# Fitting a minibinder to an arginine-rich zinc-finger surface

A surface crowded with arginine and lysine poses a problem of placement: a binder must bring partners within reach of long, mobile charges while also accommodating exposed backbone and nonpolar patches. Such is the site on this target, a transcription factor zinc-finger domain-containing protein from Steroidobacteraceae. All structures and binding effects here are model predictions, and experiments might show otherwise.

Target sequence: MKCPVCKTPELRPTMIEELLPAMGCEQCKGSLVGLLYYRHWAEHHKPPSDASGPASVAELPADSTSALRCPKCERIMTKYRLSGTVANRLDVCSICDEAWLDGGEWQLLEQLQLSDKLPAVFTDAWQRKIRTESSERMRQEILRRDIGAEDAGKVETIRTWLSGHPAKSMILTYLYRD

Starting binder, 69 residues: MSEFIEEFEERLEEFEELVDLLEAQGDGPAAIQAYLQNHFDIPDEYLDEFYILIRARMRRRRRRRRRRR

Backbone model:
Amino acid sequence: MKCPVCKTPELRPTMIEELLPAMGCEQCKGSLVGLLYYRHWAEHHKPPSDASGPASVAELPADSTSALRCPKCERIMTKYRLSGTVANRLDVCSICDEAWLDGGEWQLLEQLQLSDKLPAVFTDAWQRKIRTESSERMRQEILRRDIGAEDAGKVETIRTWLSGHPAKSMILTYLYRD
Amino acid sequence: MSEFIEEFEERLEEFEELVDLLEAQGDGPAAIQAYLQNHFDIPDEYLDEFYILIRARMRRRRRRRRRRR
């Protein structure tokens, strides 16, 4: 099996968390993880919420943005985002039931408290949530550009106040009237 | 309001290449649409337009396969 990112290096047996078998690339430090073994591992290991986190993971790991082929079957793998606040994605081959993590992304999963929740990440519901969050962030950035950060902040405060407010429509009608 | 579309236009060649590759590996247009939504972070509001683009690309590729050899 060859690294899907570097193309030439062979993947080598390795371990994540001492008990999760994986196939690693020594050049880019990416890892291919069997999701069958992962699911077994996740049922028997509950990482502490915020345990002795390793050294800082403040710097986000590099993420591969190009299409990656599964090292086993060479089908193009599907990308799944982890969160609305980071751009990192995992690549999944549903045929071989394998996931590819770029170097450092396991530690990112631990920081995001997702290392035992990959089955939830690989759902349509999770991905829709992320897309909604990303779209809202983009709209907020456009607003900040168009009316300035201070006024955009006032708008967001008002949106939060009106969220679920029983008189929202009446309040908006009053504000629109000028 | 078309910030996604403007950025996407720079990636149109990548989009077309991926449609071709996914079709060649046996995926139908609905599966290709789902894949590309995750790959490009396509907002739900544009999915119908992208489905049309996928189908148009697949039709052009089928005509080219019939001419080849």
């Amino acid at each position: 099996m060859k690294c899907p990112v570097c193309k030439t290096p062979e993947l080598r047996p390795t371990m994540i968390e001492e008990l999760l078998p994986a196939m690693g690339c020594e050049q880019c430090k990416g890892s291919l993880v069997g999701l069958l073994y992962y699911r077994h591992w996740a049922e028997h290991h509950k990482p502490p919420s915020d345990a002795s986190g390793p050294a800082s993971v403040a710097e986000l790991p590099a993420d591969s943005t190009s299409a990656l082929r599964c090292p086993k079957c060479e089908r193009i793998m599907t990308k799944y985002r982890l969160s609305g606040t980071v751009a990192n994605r995992l690549d999944v081959c549903s045929i071989c039931d394998e996931a590819w993590l770029d170097g450092g992304e396991w530690q990112l999963l631990e920081q995001l408290q997702l290392s035992d929740k990959l089955p939830a990440v690989f759902t349509d519901a999770w991905q829709r949530k992320i897309r909604t969050e990303s779209s809202e962030r983009m709209r907020q950035e456009i607003l900040r550009r168009d009316i300035g950060a201070e006024d955009a902040g006032k708008v967001e405060t008002i949106r939060t106040w009106l969220s679920g407010h029983p008189a929202k429509s009446m309040i908006l009608t009053y504000l629109y009237r000028d | 309001m078309s910030e996604f579309i403007e950025e996407f236009e720079e990636r149109l060649e990548e989009f077309e290449e991926l449609v071709d590759l996914l079709e060649a590996q046996g995926d139908g247009p609905a599966a290709i649409q789902a894949y590309l939504q995750n790959h490009f972070d396509i907002p739900d509001e544009y999915l119908d337009e992208f489905y049309i683009l996928i189908r148009a690309r697949m039709r052009r590729r089928r005509r080219r396969r019939r001419r080849r050899r």

Each mutant is compared with the template, the best design so far. Changed residues always belong to the binder.

## Helix 1 and the acidic side chains

Glu3Met + Gln25Leu, both in helix 1, is predicted to diminish binding sharply, and no reliable pose emerges. In the template, Glu3 forms a salt bridge with target Arg145, while Gln25 hydrogen-bonds to target Arg75 and the Ile76 backbone. Both replacements remove polar side-chain groups, so either could be responsible.

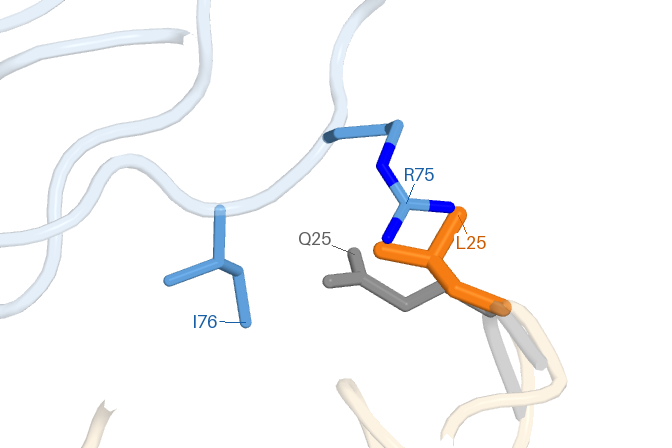
Gln25Leu near target Arg75 and Ile76, with the mutant laid onto the earlier pose (old side chain gray, new orange, target residues blue). The close-ups each come from a single predicted structure, whose polar contacts are dashed; the description keeps to bonds found in a majority of the models.

Glu14Asp + Asp44Glu is expected to reduce affinity, again leaving the pose uncertain. Glu14 in helix 1 only grazes target Thr65, whereas Asp44 in helix 3 pairs with target Arg131. Both charges survive, so side-chain length or helix preference may matter.

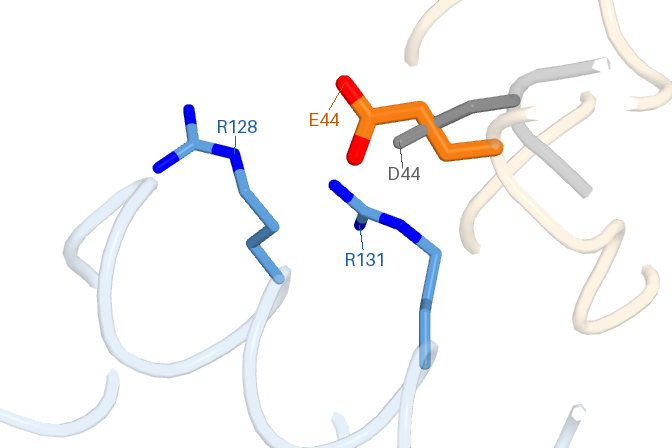
Asp44Glu beside target Arg128 and Arg131.

Leu18Val + Asp41Val leaves predicted affinity about level. Position 18 in helix 1 remains marginal, but loop residue 41 gives up salt bridges to target Arg81 and Arg89. New contacts may compensate, including binder Phe4 against target Met138 and a hydrogen bond from binder Asn38 to target Arg131.

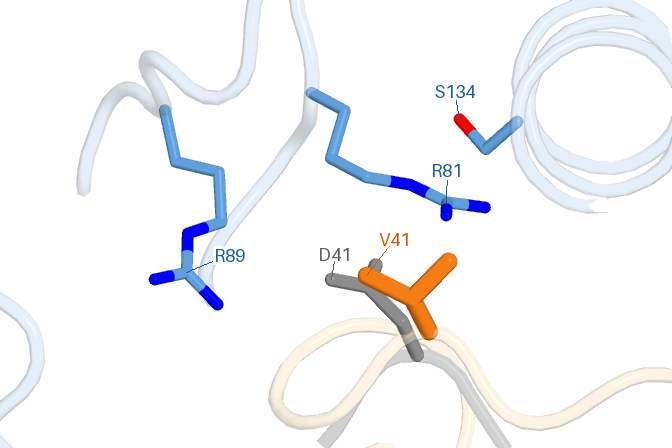
Asp41Val with target Arg81, Arg89 and Ser134.

Asp41Glu alone is expected to hurt. The shorter aspartate bridges target Arg81 and Arg89, while the glutamate mutant has no dependable pose. An extra methylene may misplace the charge in this template.

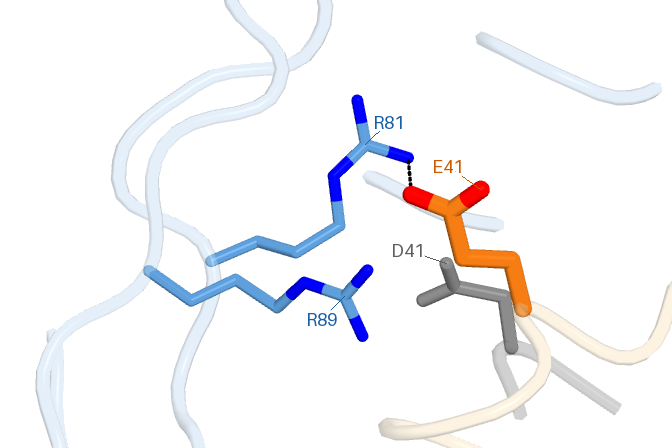
Asp41Glu near target Arg81 and Arg89.

With Asp27Glu + Glu45Ile, predicted binding hardly moves. Loop residue 27 keeps its salt bridge to target Arg75, and position 45 in helix 3, previously unengaged, now rests against target Met138 and Arg139. Lost contacts with target Thr78, Lys79 and Ile142 may offset the gain.

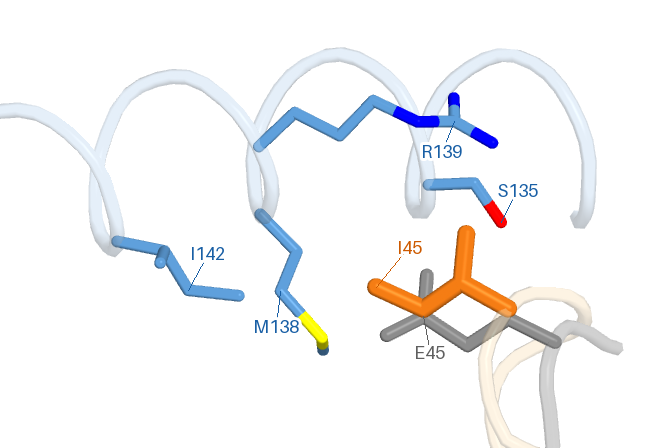
Glu45Ile with target Ser135, Met138, Arg139 and Ile142, the old binder laid onto the new pose.

## Helix 2 and its surroundings

Ala34Lys is predicted to boost binding and becomes the template. Alanine makes no lasting contact from this helix 2 position, but lysine reaches target Asp124, an acid on a largely basic surface. That salt bridge probably explains the gain, which comes even though binder Asp41 loses its pairing with target Arg89.

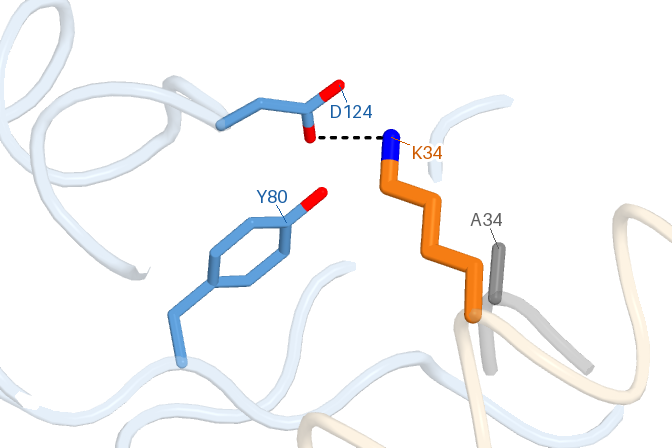
Ala34Lys with target Tyr80 and Asp124.

For Glu14Met + Tyr35Arg, predicted affinity is lower and the pose unresolved. Glu14 is peripheral, while Tyr35 in helix 2 covers target Ile76, Met77 and Thr78. Removing an acid and adding a base may both be unwelcome near so much positive charge.

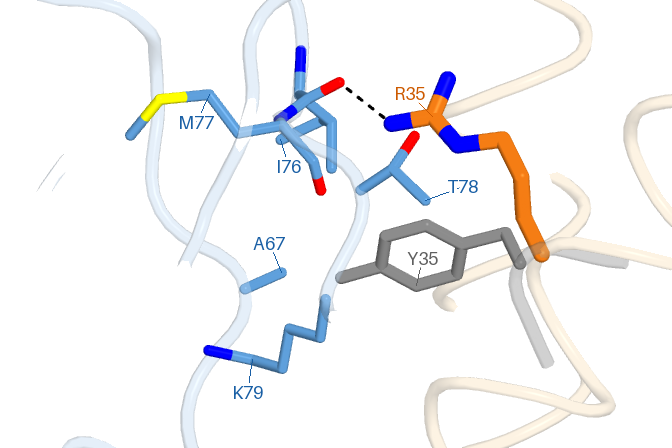
Tyr35Arg beside target Ala67, Ile76, Met77, Thr78 and Lys79.

Leu21Tyr in helix 1 is expected to reduce affinity. Tyrosine keeps leucine's contact with target Ile76 and adds hydrogen bonds to target Arg69 and the Glu74 backbone. However, binder Leu22 and Gln25 lose their hold on Ile76, suggesting that the ring displaces useful neighbors.

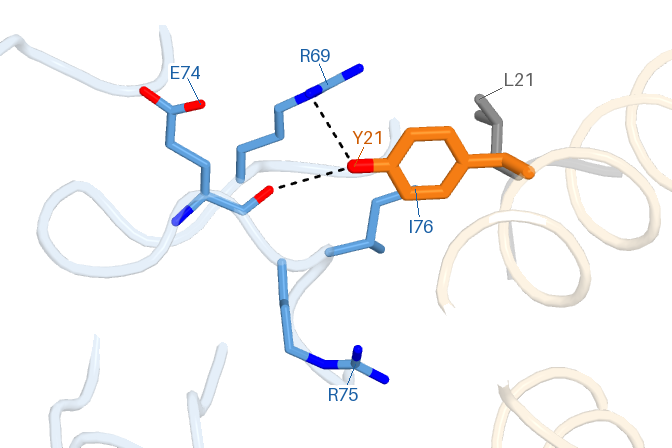
Leu21Tyr among target Arg69, Glu74, Arg75 and Ile76.

Lys34Val + Asn38Glu is expected to hurt badly, and the model finds no convincing pose. Valine cannot pair with target Asp124. Asn38, also in helix 2, hydrogen-bonds to the backbone of target Lys79, and glutamate lacks its side-chain hydrogen-bond donor. Either loss could matter.

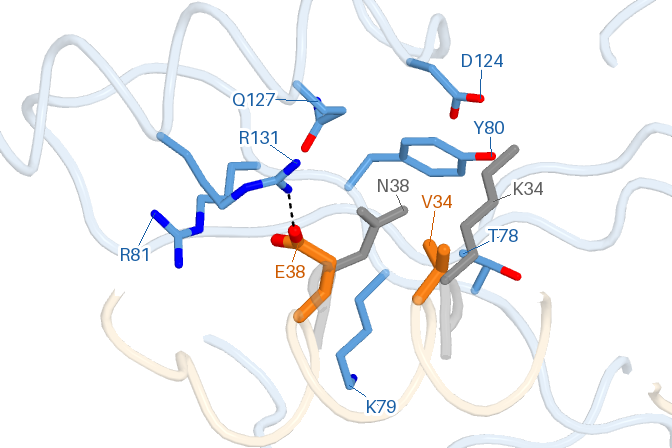
Asn38Glu and Lys34Val with target Thr78, Lys79, Tyr80, Arg81, Asp124, Gln127 and Arg131.

Predicted affinity is higher for Ala31Gly + Asn38Gln, which takes over as the template. Position 31 in helix 2 has no stable target contact before or after. Gln38 preserves the hydrogen bonds to target Lys79 and Arg89 and adds contact with Tyr80. A longer amide plausibly fits better, though glycine's share is unknown.

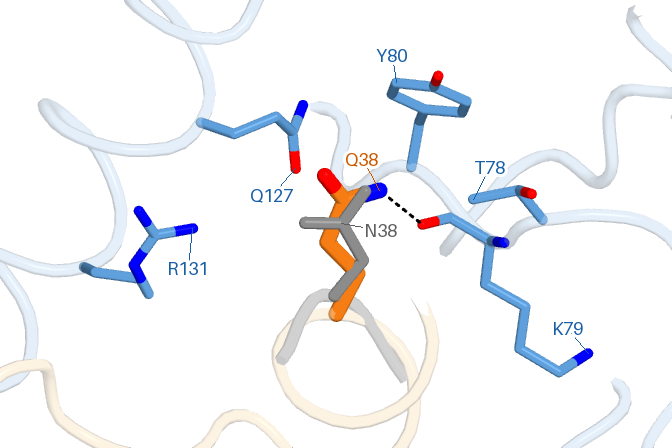
Asn38Gln with target Thr78, Lys79, Tyr80, Gln127 and Arg131.

Tyr35Gln + Asp41Glu is expected to enhance affinity, and both changes are carried forward. Gln35 trades the ring's broad coverage for a hydrogen bond to the target Ile76 backbone, while still touching Thr78. Glu41 forms a salt bridge with target Arg81, which Asp41 by now only brushes, and binder Leu18 settles against target Ala67. Since Asp41Glu alone was unfavorable earlier, its effect may depend on its neighbors, or Gln35 may supply the gain.

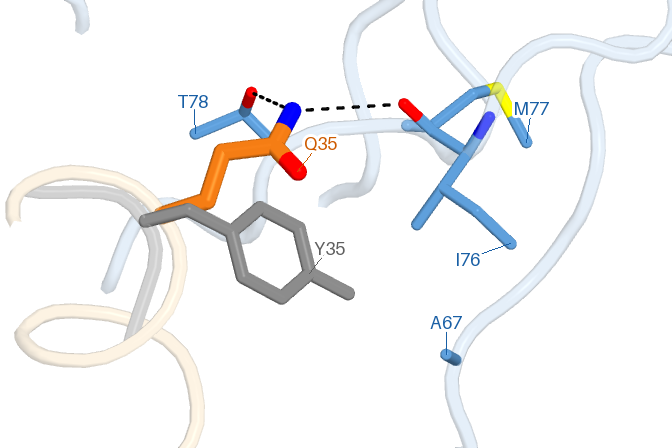
Tyr35Gln beside target Ala67, Ile76, Met77 and Thr78.

## Around the loop and helix 3

Pro43Phe is predicted to diminish binding. The loop proline just skims target Ser135, whereas phenylalanine lies against Ser134, Ser135 and Met138. Binder Leu18 leaves target Ala67, and the loop may lose helpful rigidity, but the contacts offer no clear explanation.

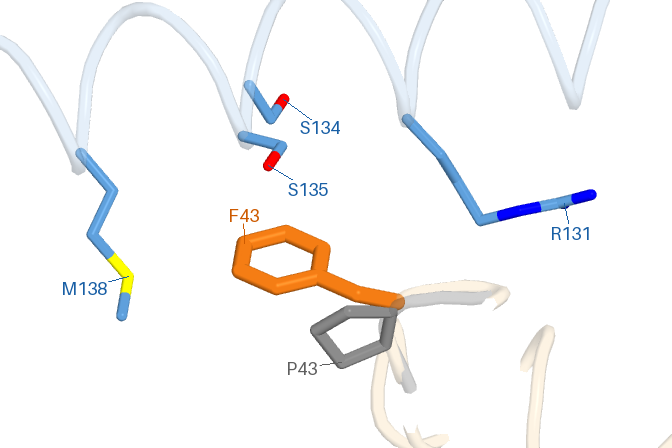
Pro43Phe with target Arg131, Ser134, Ser135 and Met138.

Predicted affinity is much lower for Leu21Ile + Pro43Phe. Phe43 makes the same contacts as before. Ile21 meets target Ile76, where this template's leucine only grazes Arg69, and binder Gln25 loses its close fit against Ile76. The steeper drop suggests that the branched isoleucine adds a cost, perhaps by disturbing Gln25.

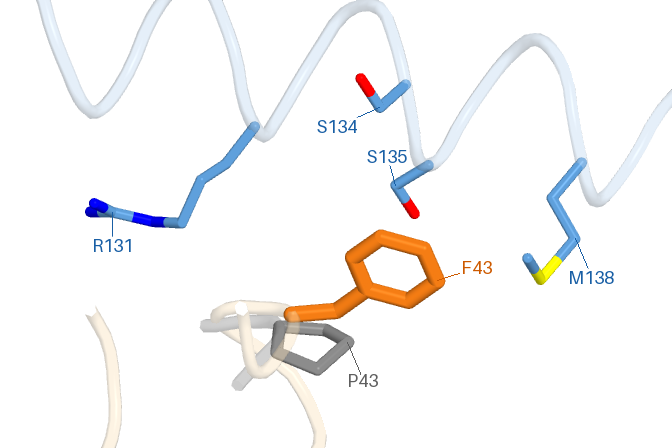
Pro43Phe in the double mutant, near target Arg131, Ser134, Ser135 and Met138.

Glu41Pro is expected to reduce affinity greatly. The salt bridge to target Arg81 disappears, and binder Leu18, Gln35 and His39 also lose contacts. Because an earlier mutant tolerated valine here, proline's constraint on the backbone may matter beyond the missing charge.

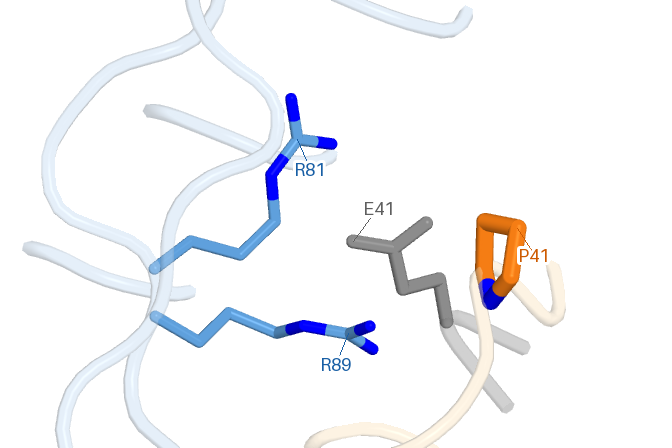
Glu41Pro beside target Arg81 and Arg89.

Pro43Phe + Leu47Glu has little net effect on predicted binding. Phe43 again lies on target Ser134, Ser135 and Met138, while position 47 in helix 3 stays unengaged. Glu47 appears to offset the cost of Phe43, possibly through longer-range attraction to the basic surface.

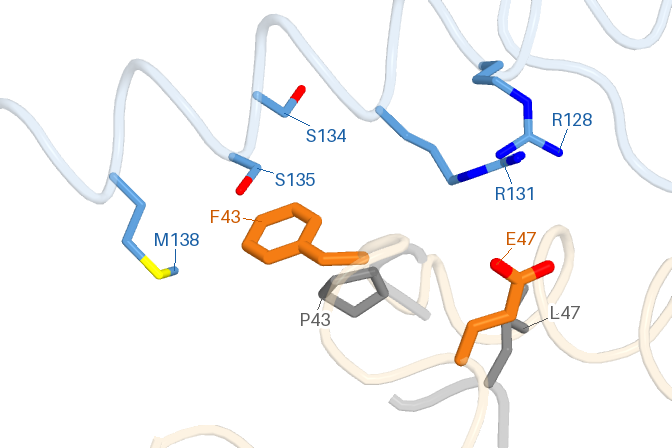
Pro43Phe and Leu47Glu with target Arg128, Arg131, Ser134, Ser135 and Met138.

Ala30Leu + Tyr51Glu leaves expected affinity essentially unchanged. These positions, in helices 2 and 3, make no steady contact with the target in either form. Binder Gln38 gains contacts with target Thr78 and Gln127 while Leu18 loses Ala67, and the template stays.

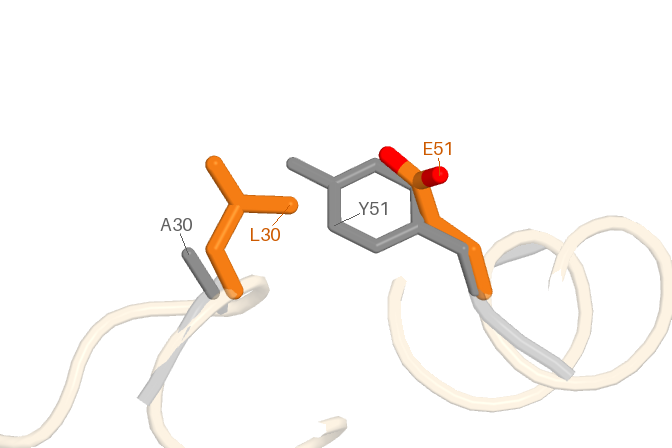
Ala30Leu and Tyr51Glu, with no target residue close enough to be drawn.

## What this target wants from a binder

The best design is Ala31Gly + Ala34Lys + Tyr35Gln + Asn38Gln + Asp41Glu. Its predicted binding is far stronger than that of the start, and its modelled interface is confident.

Final sequence: MSEFIEEFEERLEEFEELVDLLEAQGDGPAGIQKQLQQHFEIPDEYLDEFYILIRARMRRRRRRRRRRR

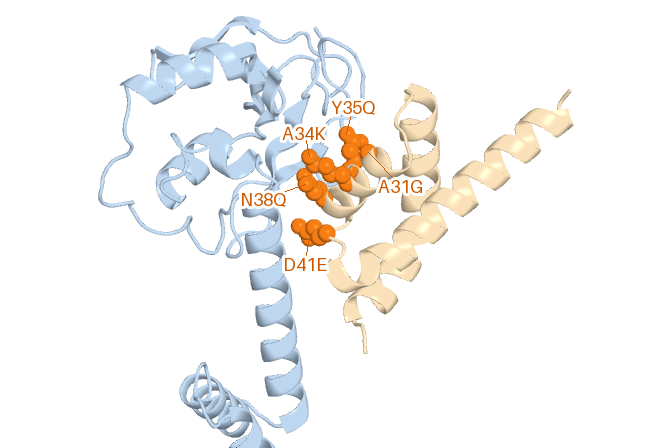
The final complex, with the target pale blue, the binder pale orange and side chains that differ from the start as orange spheres.

The predictions favor an interface centered on helix 2. Binder Lys34 pairs with target Asp124, glutamines at 35 and 38 hydrogen-bond to the target backbone at Ile76 and Lys79, Gln37 lies against target Arg131, and His39 contacts target Ser66, Ala67, Lys79 and Arg89. Acids at binder positions 27, 41 and 44 meet target Arg75, Arg81 and Arg131, respectively. From helix 1, Leu18 and Leu22 provide nonpolar contact with target Ala67 and Ile76, supported by the Gln25 amide.

The models disfavor proline at binder position 41, tyrosine and probably isoleucine at 21, and phenylalanine at 43 on its own. Leu25, Val34, Arg35, Glu38 and Glu44 are also suspect, though each appears only alongside another change. Overall, the predictions favor well-placed charges and amides over extra bulk that unsettles neighboring contacts.